Side-chain replacements in a nanobody directed at a Ferruginibacter DUF3606 domain-containing protein

Target sequence: MSSEIKIKIPVKFDTINSNDLSELIWWSAHLGVGPEKLLSAIDHIGNSVQEVRKHIGLRNTEGNQKLR

Starting nanobody (VHH) sequence: QVQLVESGGGLVQAGDSLRLSCAASGRTDSIALIAWFRQAPGKEREFVAAILWSGRGTYYADSVRGRFTISKDNAKNTVNLRMNSLKSEDTAIYYCAALLESSNYLSSGDELFDYWGQGTQVTVSS

Backbone model:
């Protein structure tokens, strides 16, 4: 059953379960940041997707440009 | 631009321990995560364990959780897999692979990993 890394759509879209490698990688893809930056963000502000997205957006864009 | 070399494989008996090493060289500052995979003859390659390059997170397949330990030696840029309580079903070629910060995270499975070692054979006899 656990024979490979299978990237699955998360069960919940409001929080990130960073203890699940599949979910960590899925959110890395969806948010456009590598796992180290994603984990650093979660350490700072918690695992809320809305707050993490805002944090990453502020660091990635200046002048109010946003991720699409 | 990253090179990976596995070592430490061999023939052991069921119940024994073995330690594999994955030495990384080249642009190691680009690595996000090192993972171990294994492949037995006639089977698909399967995930075993992974460690973030920073060392802040480790992940294990259910079949090895509690028996295998992944760790990183920062001084040597080496990731180790300590395998305890080995079983015949652990017999496989073991590969380490690198996932970079710049990798295509829309890929899946082992295609996520840009660099692979050549593998080291582990054989567990009963």
């Amino acid at each position: 059953m656990s024979s490979e890394i299978k990237i699955k759509i998360p069960v919940k879209f409001d929080t990130i379960n960073s203890n699940d490698l599949s979910e960590l990688i899925w959110w890395s893809a969806h948010l456009g940041v590598g796992p180290e930056k994603l984990l650093s963000a979660i350490d700072h502000i918690g695992n809320s997707v809305q707050e993490v997205r805002k944090h990453i957006g502020l660091r990635n864009t200046e002048g109010n440009q946003k991720l699409r | 631009q990253v090179q990976l070399v596995e070592s430490g494989g061999g023939l052991v008996q069921a119940g024994d321990s073995l330690r594999l090493s994955c030495a990384a060289s080249g642009r190691t500052d680009s690595i996000a995560l090192i993972a171990w995979f294994r492949q037995a003859p006639g089977k698909e390659r399967e995930f075993v364990a992974a460690i973030l390059w920073s060392g802040r997170g480790t992940y294990y397949a259910d079949s090895v959780r509690g028996r295998f330990t992944i760790s990183k030696d920062n001084a040597k840029n080496t990731v180790n897999l300590r395998m305890n309580s080995l079983k015949s079903e652990d017999t496989a070629i073991y590969y380490c692979a690198a996932l970079l910060e710049s990798s295509n995270y829309l890929s899946s499975g082992d295609e996520l990993f840009d660099y692979w070692g050549q593998g080291t054979q582990v054989t567990v006899s009963s």

The site on the DUF3606 domain-containing protein comprised an N-terminal stretch (Met1 to Ile7), loops at Ser18 to Asp20 and Gly32 to Gly34, and two helical segments. One helix presented Leu21, Leu24, Ile25, Ser28 and Ala29, and the other Pro35, Glu36, Lys37, Leu39, Ser40 and Asp43. The starting nanobody met this surface with its three complementarity-determining regions (CDRs) and part of its framework.

All structures and effects on binding were predicted from modelled interfaces, and none was measured. Residues are numbered sequentially along each chain, without an antibody numbering scheme. Each mutant was compared with the parent, the best design at that point.

1. The first replacement, L52R, altered a CDR2 leucine that lay against the target's Leu39. It was predicted to improve binding, and the mutant became the parent. Arg52 still touched Leu39 and added salt bridges to the target's Glu36 and Asp43. Arginine probably suited this helix because its aliphatic stem could cover the leucine while its charged tip reached the flanking acids.

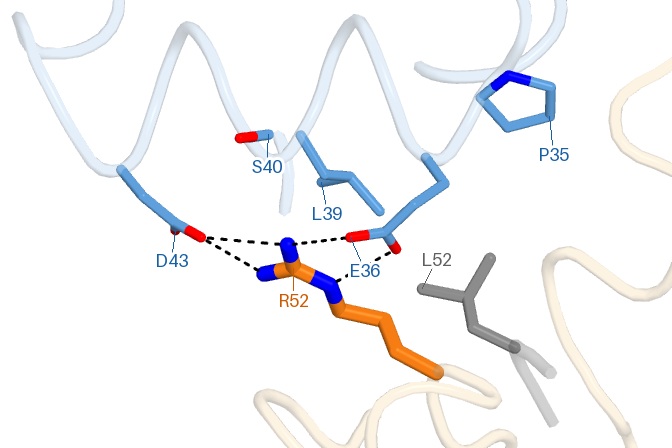
L52R beside Glu36, Leu39 and Asp43, with the old side chain in gray, the new one in orange and target residues in blue. Throughout, dashed lines are the polar contacts of just the one model drawn; some don't hold up in repeat predictions, and the text doesn't count them.

2. S54H+T58A+Y105L changed two CDR2 residues and one in CDR3. Ser54 had grazed the target's Glu36, Thr58 had no lasting target contact, and Tyr105 rested on the target's Ala29. The mutant ranked better, and all three replacements were kept. His54 packed against Glu36, Ala58 made no steady contact, and Leu105 fitted among the target's Ile25, Ser28, Ala29 and Pro35, although the nanobody's Leu99 lost Ile25. Broader packing may explain the gain, but no single replacement could be credited.

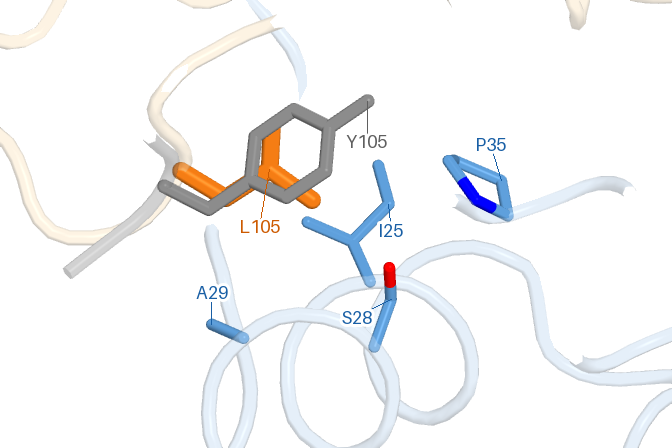
Y105L with the target's Ile25, Ser28, Ala29 and Pro35.

3. Three CDR3 positions were altered in E101R+L112A+F113L. Glu101 had packed on the target's Gly34 and Glu36 and hydrogen-bonded to the backbone of Glu36 and Lys37, while Leu112 touched the target's Ile25 and Phe113 its Ile5. The combination was expected to reduce affinity sharply and was discarded. No reliable pose emerged. Charge reversal at 101 and the shrinking of two hydrophobic side chains were both plausible causes.

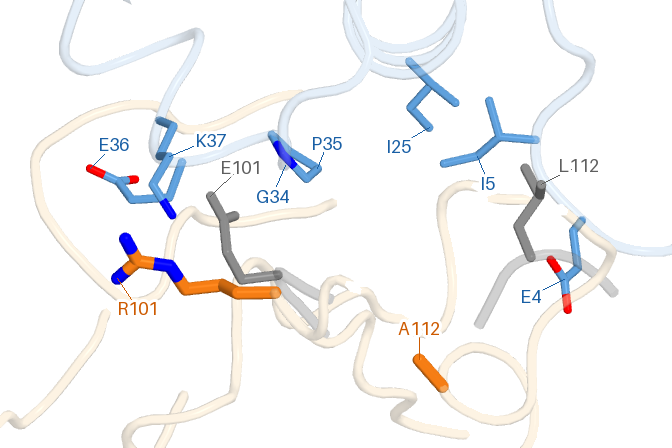
E101R and L112A laid onto the parent's pose, near the target's Ile5, Ile25, Glu36 and Lys37.

4. H54N+L112P+F113D replaced the nanobody residues that packed on the target's Glu36, Ile25 and Ile5, respectively. This mutant ranked far worse, so the parent stood. The complex could not be modelled with confidence. An aspartate would be poorly suited to covering Ile5, especially near the target's acidic Glu4, but its effect was not isolated.

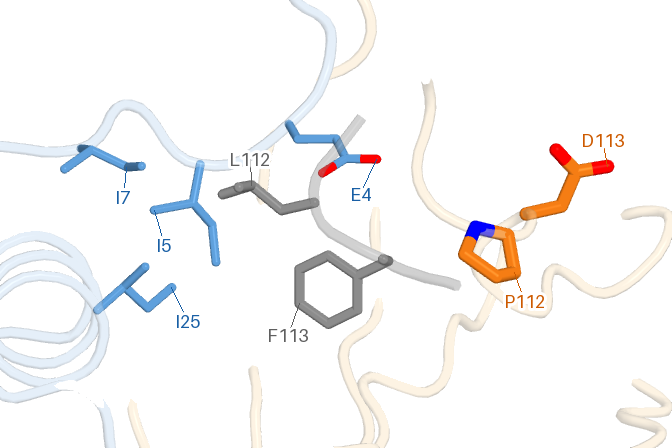
L112P and F113D superimposed on the parent's pose, with the target's Glu4, Ile5, Ile7 and Ile25.

5. E101Q exchanged an acid for an amide in the CDR3 residue that bonded to the target backbone at Glu36 and Lys37. On its own it was predicted to destabilize the complex severely, and it was dropped. No dependable binding arrangement was found. Because glutamine nearly matches glutamate in shape, the charge probably mattered. Glu36 and Lys37 lie in the first turn of a helix, where exposed backbone NH groups favor a carboxylate partner.

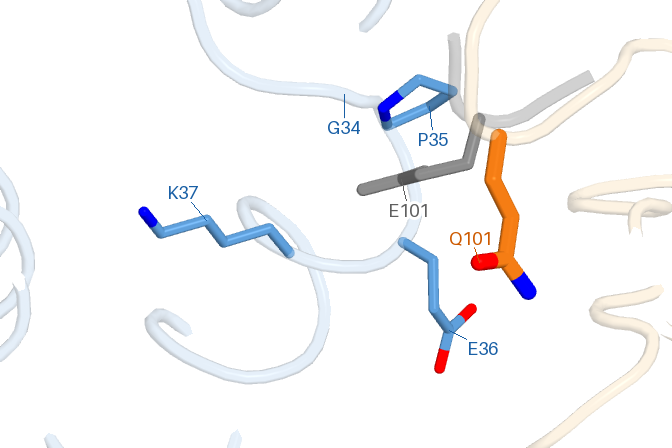
E101Q beside the target's Gly34, Pro35, Glu36 and Lys37.

6. In D110V+F113L, both replacements fell in CDR3, where Asp110 had touched the target's Ser2 and Phe113 its Ile5. The pair was predicted to impair binding and was not retained. Val110 only brushed Ser2 and Ser3, and Leu113 held no steady contact. Leucine may have been too short to reach Ile5, or valine a poor neighbor for the serines.

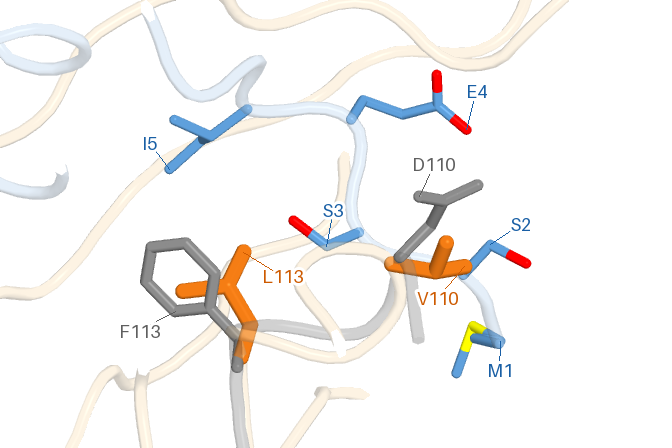
D110V and F113L along the target's Met1 to Ile5.

7. A50F+E101L enlarged a CDR2 alanine that scarcely reached the target's Leu21 and replaced the glutamate bonded to the Glu36 and Lys37 backbone. A large reduction in affinity was expected, and the parent was kept. In a shifted pose, Phe50 packed on the target's Leu21, Leu24 and Leu39, while Leu101 touched Glu36 without hydrogen bonds. The nanobody's Ala32, Phe47 and His54 also lost contacts. The added hydrophobic packing apparently could not offset the missing carboxylate, although the bulky ring may itself have displaced the nanobody.

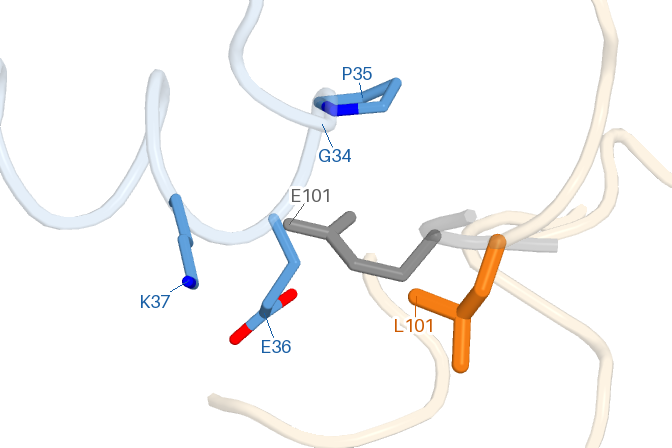
E101L next to the target's Gly34 to Lys37.

8. L112P was next tested alone, at the CDR3 leucine that lay on the target's Ile25. It ranked worse and was set aside. Pro112 preserved that contact, and the nanobody's Leu99 gained contacts with Ile25 and Pro35. These contacts did not account for the decline, which may have reflected proline's constraint on the loop backbone.

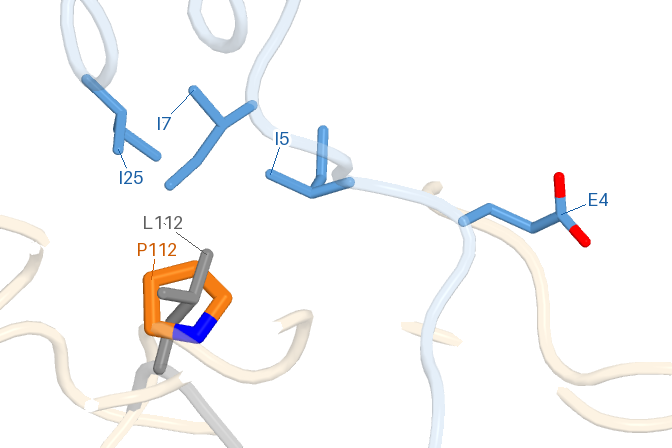
L112P with the target's Glu4, Ile5, Ile7 and Ile25.

9. Y59M+F113R removed two aromatic rings. Tyr59, in CDR2, had hydrogen-bonded to the backbone of the target's Ser18 and packed on Asn19 and Leu21, and Phe113 had covered the target's Ile5. Binding was predicted to be greatly impaired, leaving the parent in place. The mutant yielded no trustworthy pose. Methionine lacks tyrosine's hydrogen-bond donor, and arginine would bring charge to a nonpolar contact, so either could have been responsible.

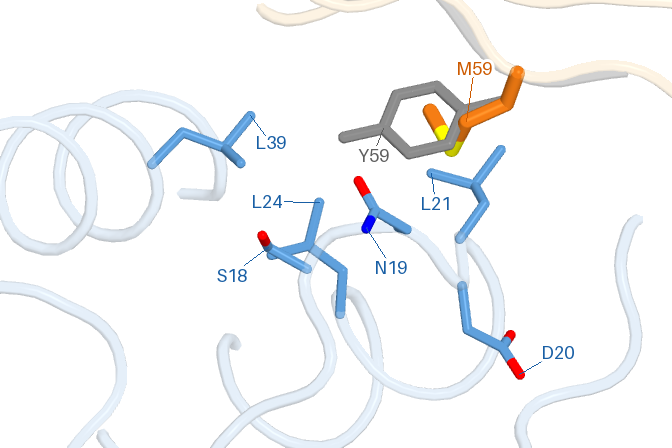
Y59M placed on the parent's pose, near the target's Ser18, Asn19 and Leu21.

10. L100P+L112P put two prolines into CDR3, where Leu100 had made only glancing contact with the target's Pro35 and Leu112 packed on its Ile25. Together they were predicted to stabilize the complex, and this mutant became the parent. Each proline kept its predecessor's contact. The framework residues Phe37 and Tyr95 gained the target's Ser3 and Met1, and Leu99 regained Ile25, while Leu105 lost Ser28 and Ala29. Since L112P alone had ranked worse, Pro100 made the difference in this background, perhaps by favoring a loop shape that accommodated Pro112.

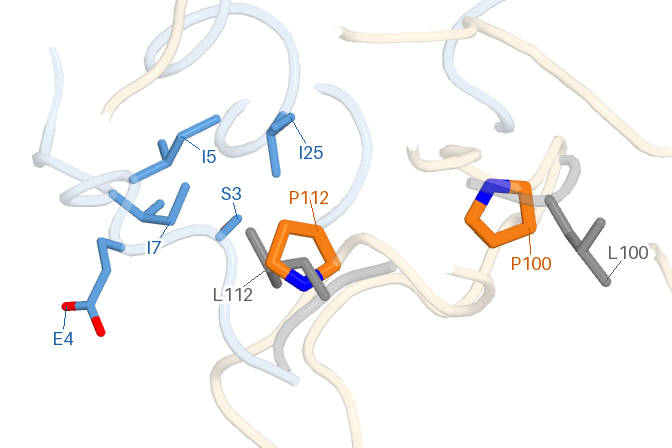
L100P and L112P with the target's Ser3, Glu4, Ile5, Ile7 and Ile25.

11. Y59H introduced a smaller ring at the CDR2 position that bonded to the target's Ser18 backbone and touched Asn19 and Leu21. Affinity was expected to remain about the same, and the parent was retained. His59 kept the hydrogen bond and the Asn19 contact but not Leu21, which the nanobody's Phe113 now touched. Elsewhere, Arg45 gained a hydrogen bond with the target's Glu4, and Phe47 lost Ile5. A ring able to donate a hydrogen bond seemed sufficient at 59.

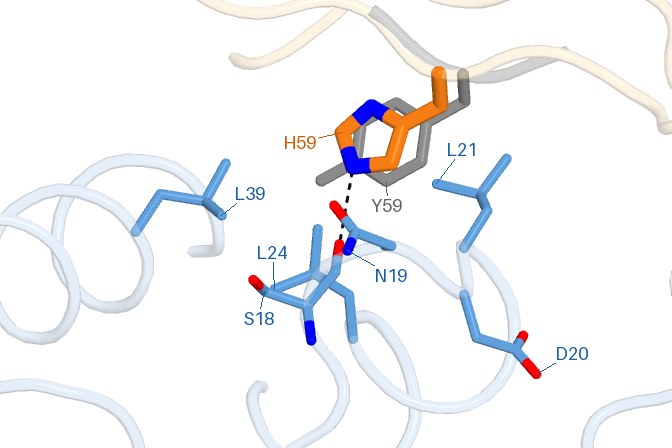
Y59H beside the target's Ser18, Asn19, Asp20 and Leu21.

12. R52G removed the CDR2 side chain that bridged the target's Glu36 and Asp43 and lay over Leu39. The mutant ranked far below the parent and was abandoned. Gly52 hardly reached Glu36 or Leu39, and the pose shifted. His54 formed hydrogen bonds with Glu36, but framework contacts with the target's Met1 and Ser3 were lost. Arg52 therefore appeared to help position the whole nanobody.

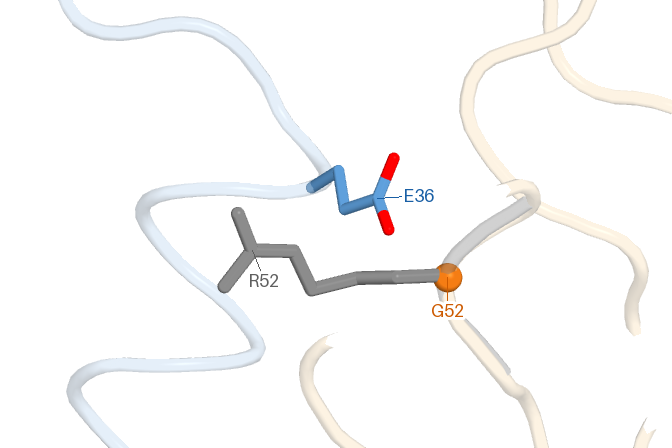
R52G near the target's Glu36, with the parent laid onto the mutant's pose.

13. L33W+E111V+P112V spanned CDR1 and CDR3. Leu33 had lightly touched the target's Leu21, Leu24 and Pro35. Glu111 had packed on the target's Ser2 and Ser3, bonding to both the backbone and side chain of Ser3, and Pro112 rested on Ile25. Strong destabilization of the complex was predicted, and none of the three was adopted. No pose could be assigned confidently. Crowding by tryptophan, loss of the Ser3 bonds and altered loop shape were all possible causes.

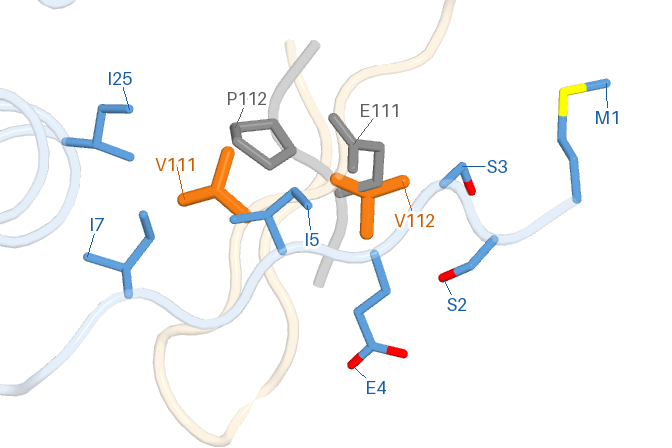
E111V and P112V with the target's Met1 to Ile5, Ile7 and Ile25.

14. L99Y enlarged a CDR3 residue in contact with the target's Ile25 and Pro35. This replacement was expected to reduce affinity substantially and was not kept. Tyr99 touched the same two residues, but its CDR3 neighbors were disturbed: Ser103 lost the target's Val33, Leu106 lost Ile25, and Leu105 traded Pro35 for Ala29. The ring probably crowded a space that leucine already filled well.

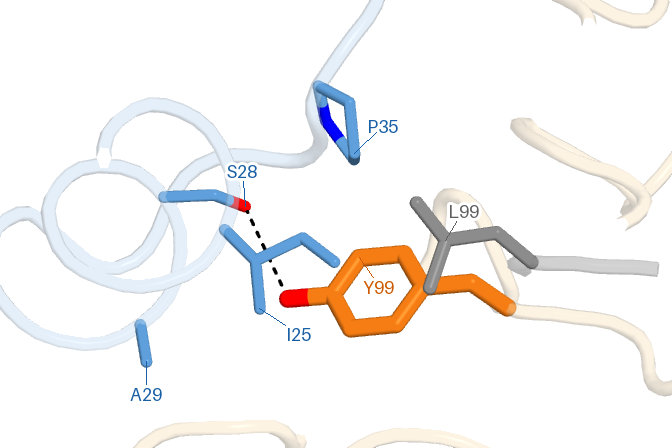
L99Y among the target's Ile25, Ser28, Ala29 and Pro35.

15. R52L+P112L restored two starting leucines, replacing the arginine paired with the target's Glu36 and Asp43 and the proline on its Ile25. The mutant ranked much worse, and the parent remained. The pose moved, with Leu52 packing on Glu36 and Leu39 and Leu112 turning to Ile5 and Ile7. A new salt bridge from the framework's Arg45 to the target's Glu4 did not compensate. Loss of the Arg52 salt bridges was a likely contributor, consistent with mutants 1 and 12, although the change at 112 may have added to it.

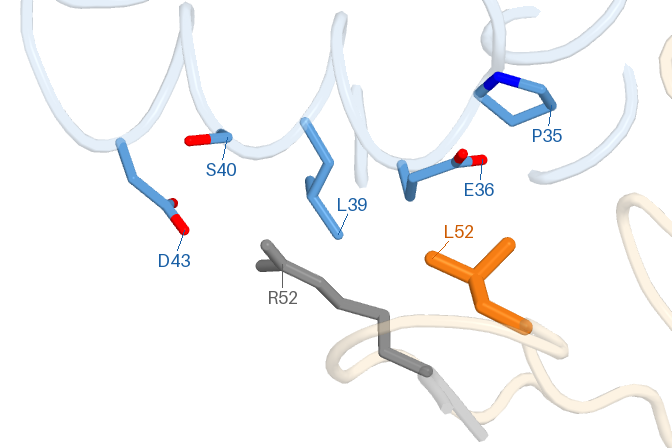
R52L beside the target's Glu36, Leu39 and Asp43.

16. H54N+S103I+L106F altered His54 in CDR2, which packed on the target's Glu36, and two CDR3 residues. Ser103 had touched the target's Val33, and Leu106 its Ile7, Ile25 and Ala29. The set was predicted to impair binding and was not carried forward. Asn54 hydrogen-bonded to Glu36 and Ile103 reached Ile25 and Pro35, but Phe106 had no stable contact, and Leu105 exchanged Pro35 for Ile7. The lost packing at 106 may have outweighed the gains, though the effects could not be separated.

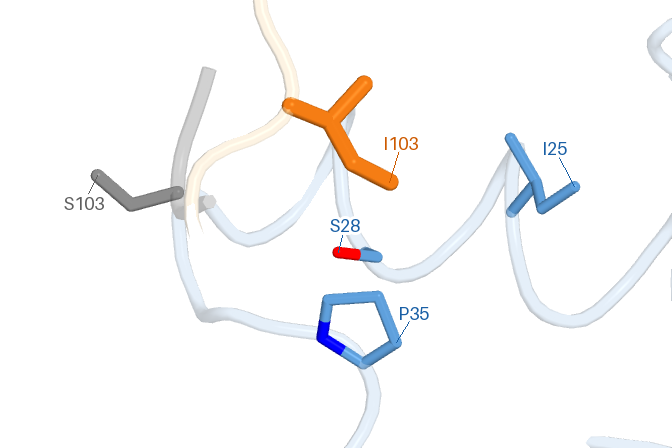
S103I near the target's Ile25, Ser28 and Pro35, with the parent laid onto the mutant's pose.

The best design was mutant 10, which carried L52R+S54H+T58A+L100P+Y105L+L112P. It ranked far better than the starting nanobody, and its interface was predicted with confidence.

Final nanobody sequence: QVQLVESGGGLVQAGDSLRLSCAASGRTDSIALIAWFRQAPGKEREFVAAIRWHGRGAYYADSVRGRFTISKDNAKNTVNLRMNSLKSEDTAIYYCAALPESSNLLSSGDEPFDYWGQGTQVTVSS

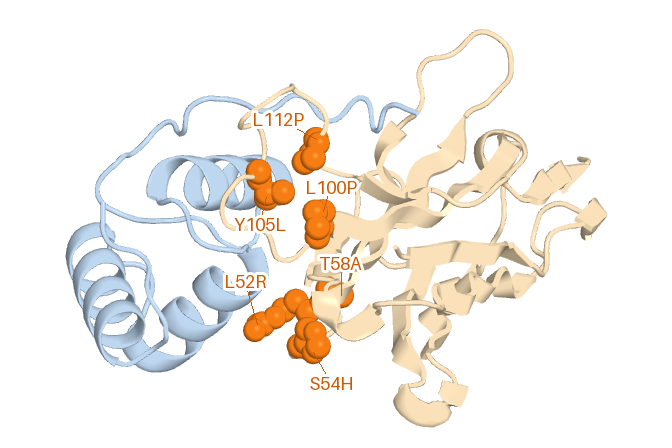
The final complex, with the target in pale blue, the nanobody in pale orange and side chains that differ from the start as orange spheres.

Overall, the predictions favored two charged anchors on the target helix beginning at Pro35. One was an arginine at nanobody position 52, spanning Glu36, Leu39 and Asp43. The other was a glutamate at 101, facing the backbone of Glu36 and Lys37. The target's nonpolar surface around Ile25 and Pro35 was best served by leucines at 99, 105 and 106, with prolines at 100 and 112 favored as a pair. Position 59 accepted tyrosine or histidine as a donor to the Ser18 backbone.

The target's N-terminal stretch was held by the framework residues Phe37, Arg45, Phe47, Tyr95 and Trp116, together with Glu111 on Ser3 and Phe113 on Ile5. Keeping these last two was favored, although they were only ever replaced alongside other residues. The changes to avoid, on these predictions, were removing the charge at 52 or 101, introducing proline at 112 without its partner at 100, and placing a bulky ring at 99 or possibly 106.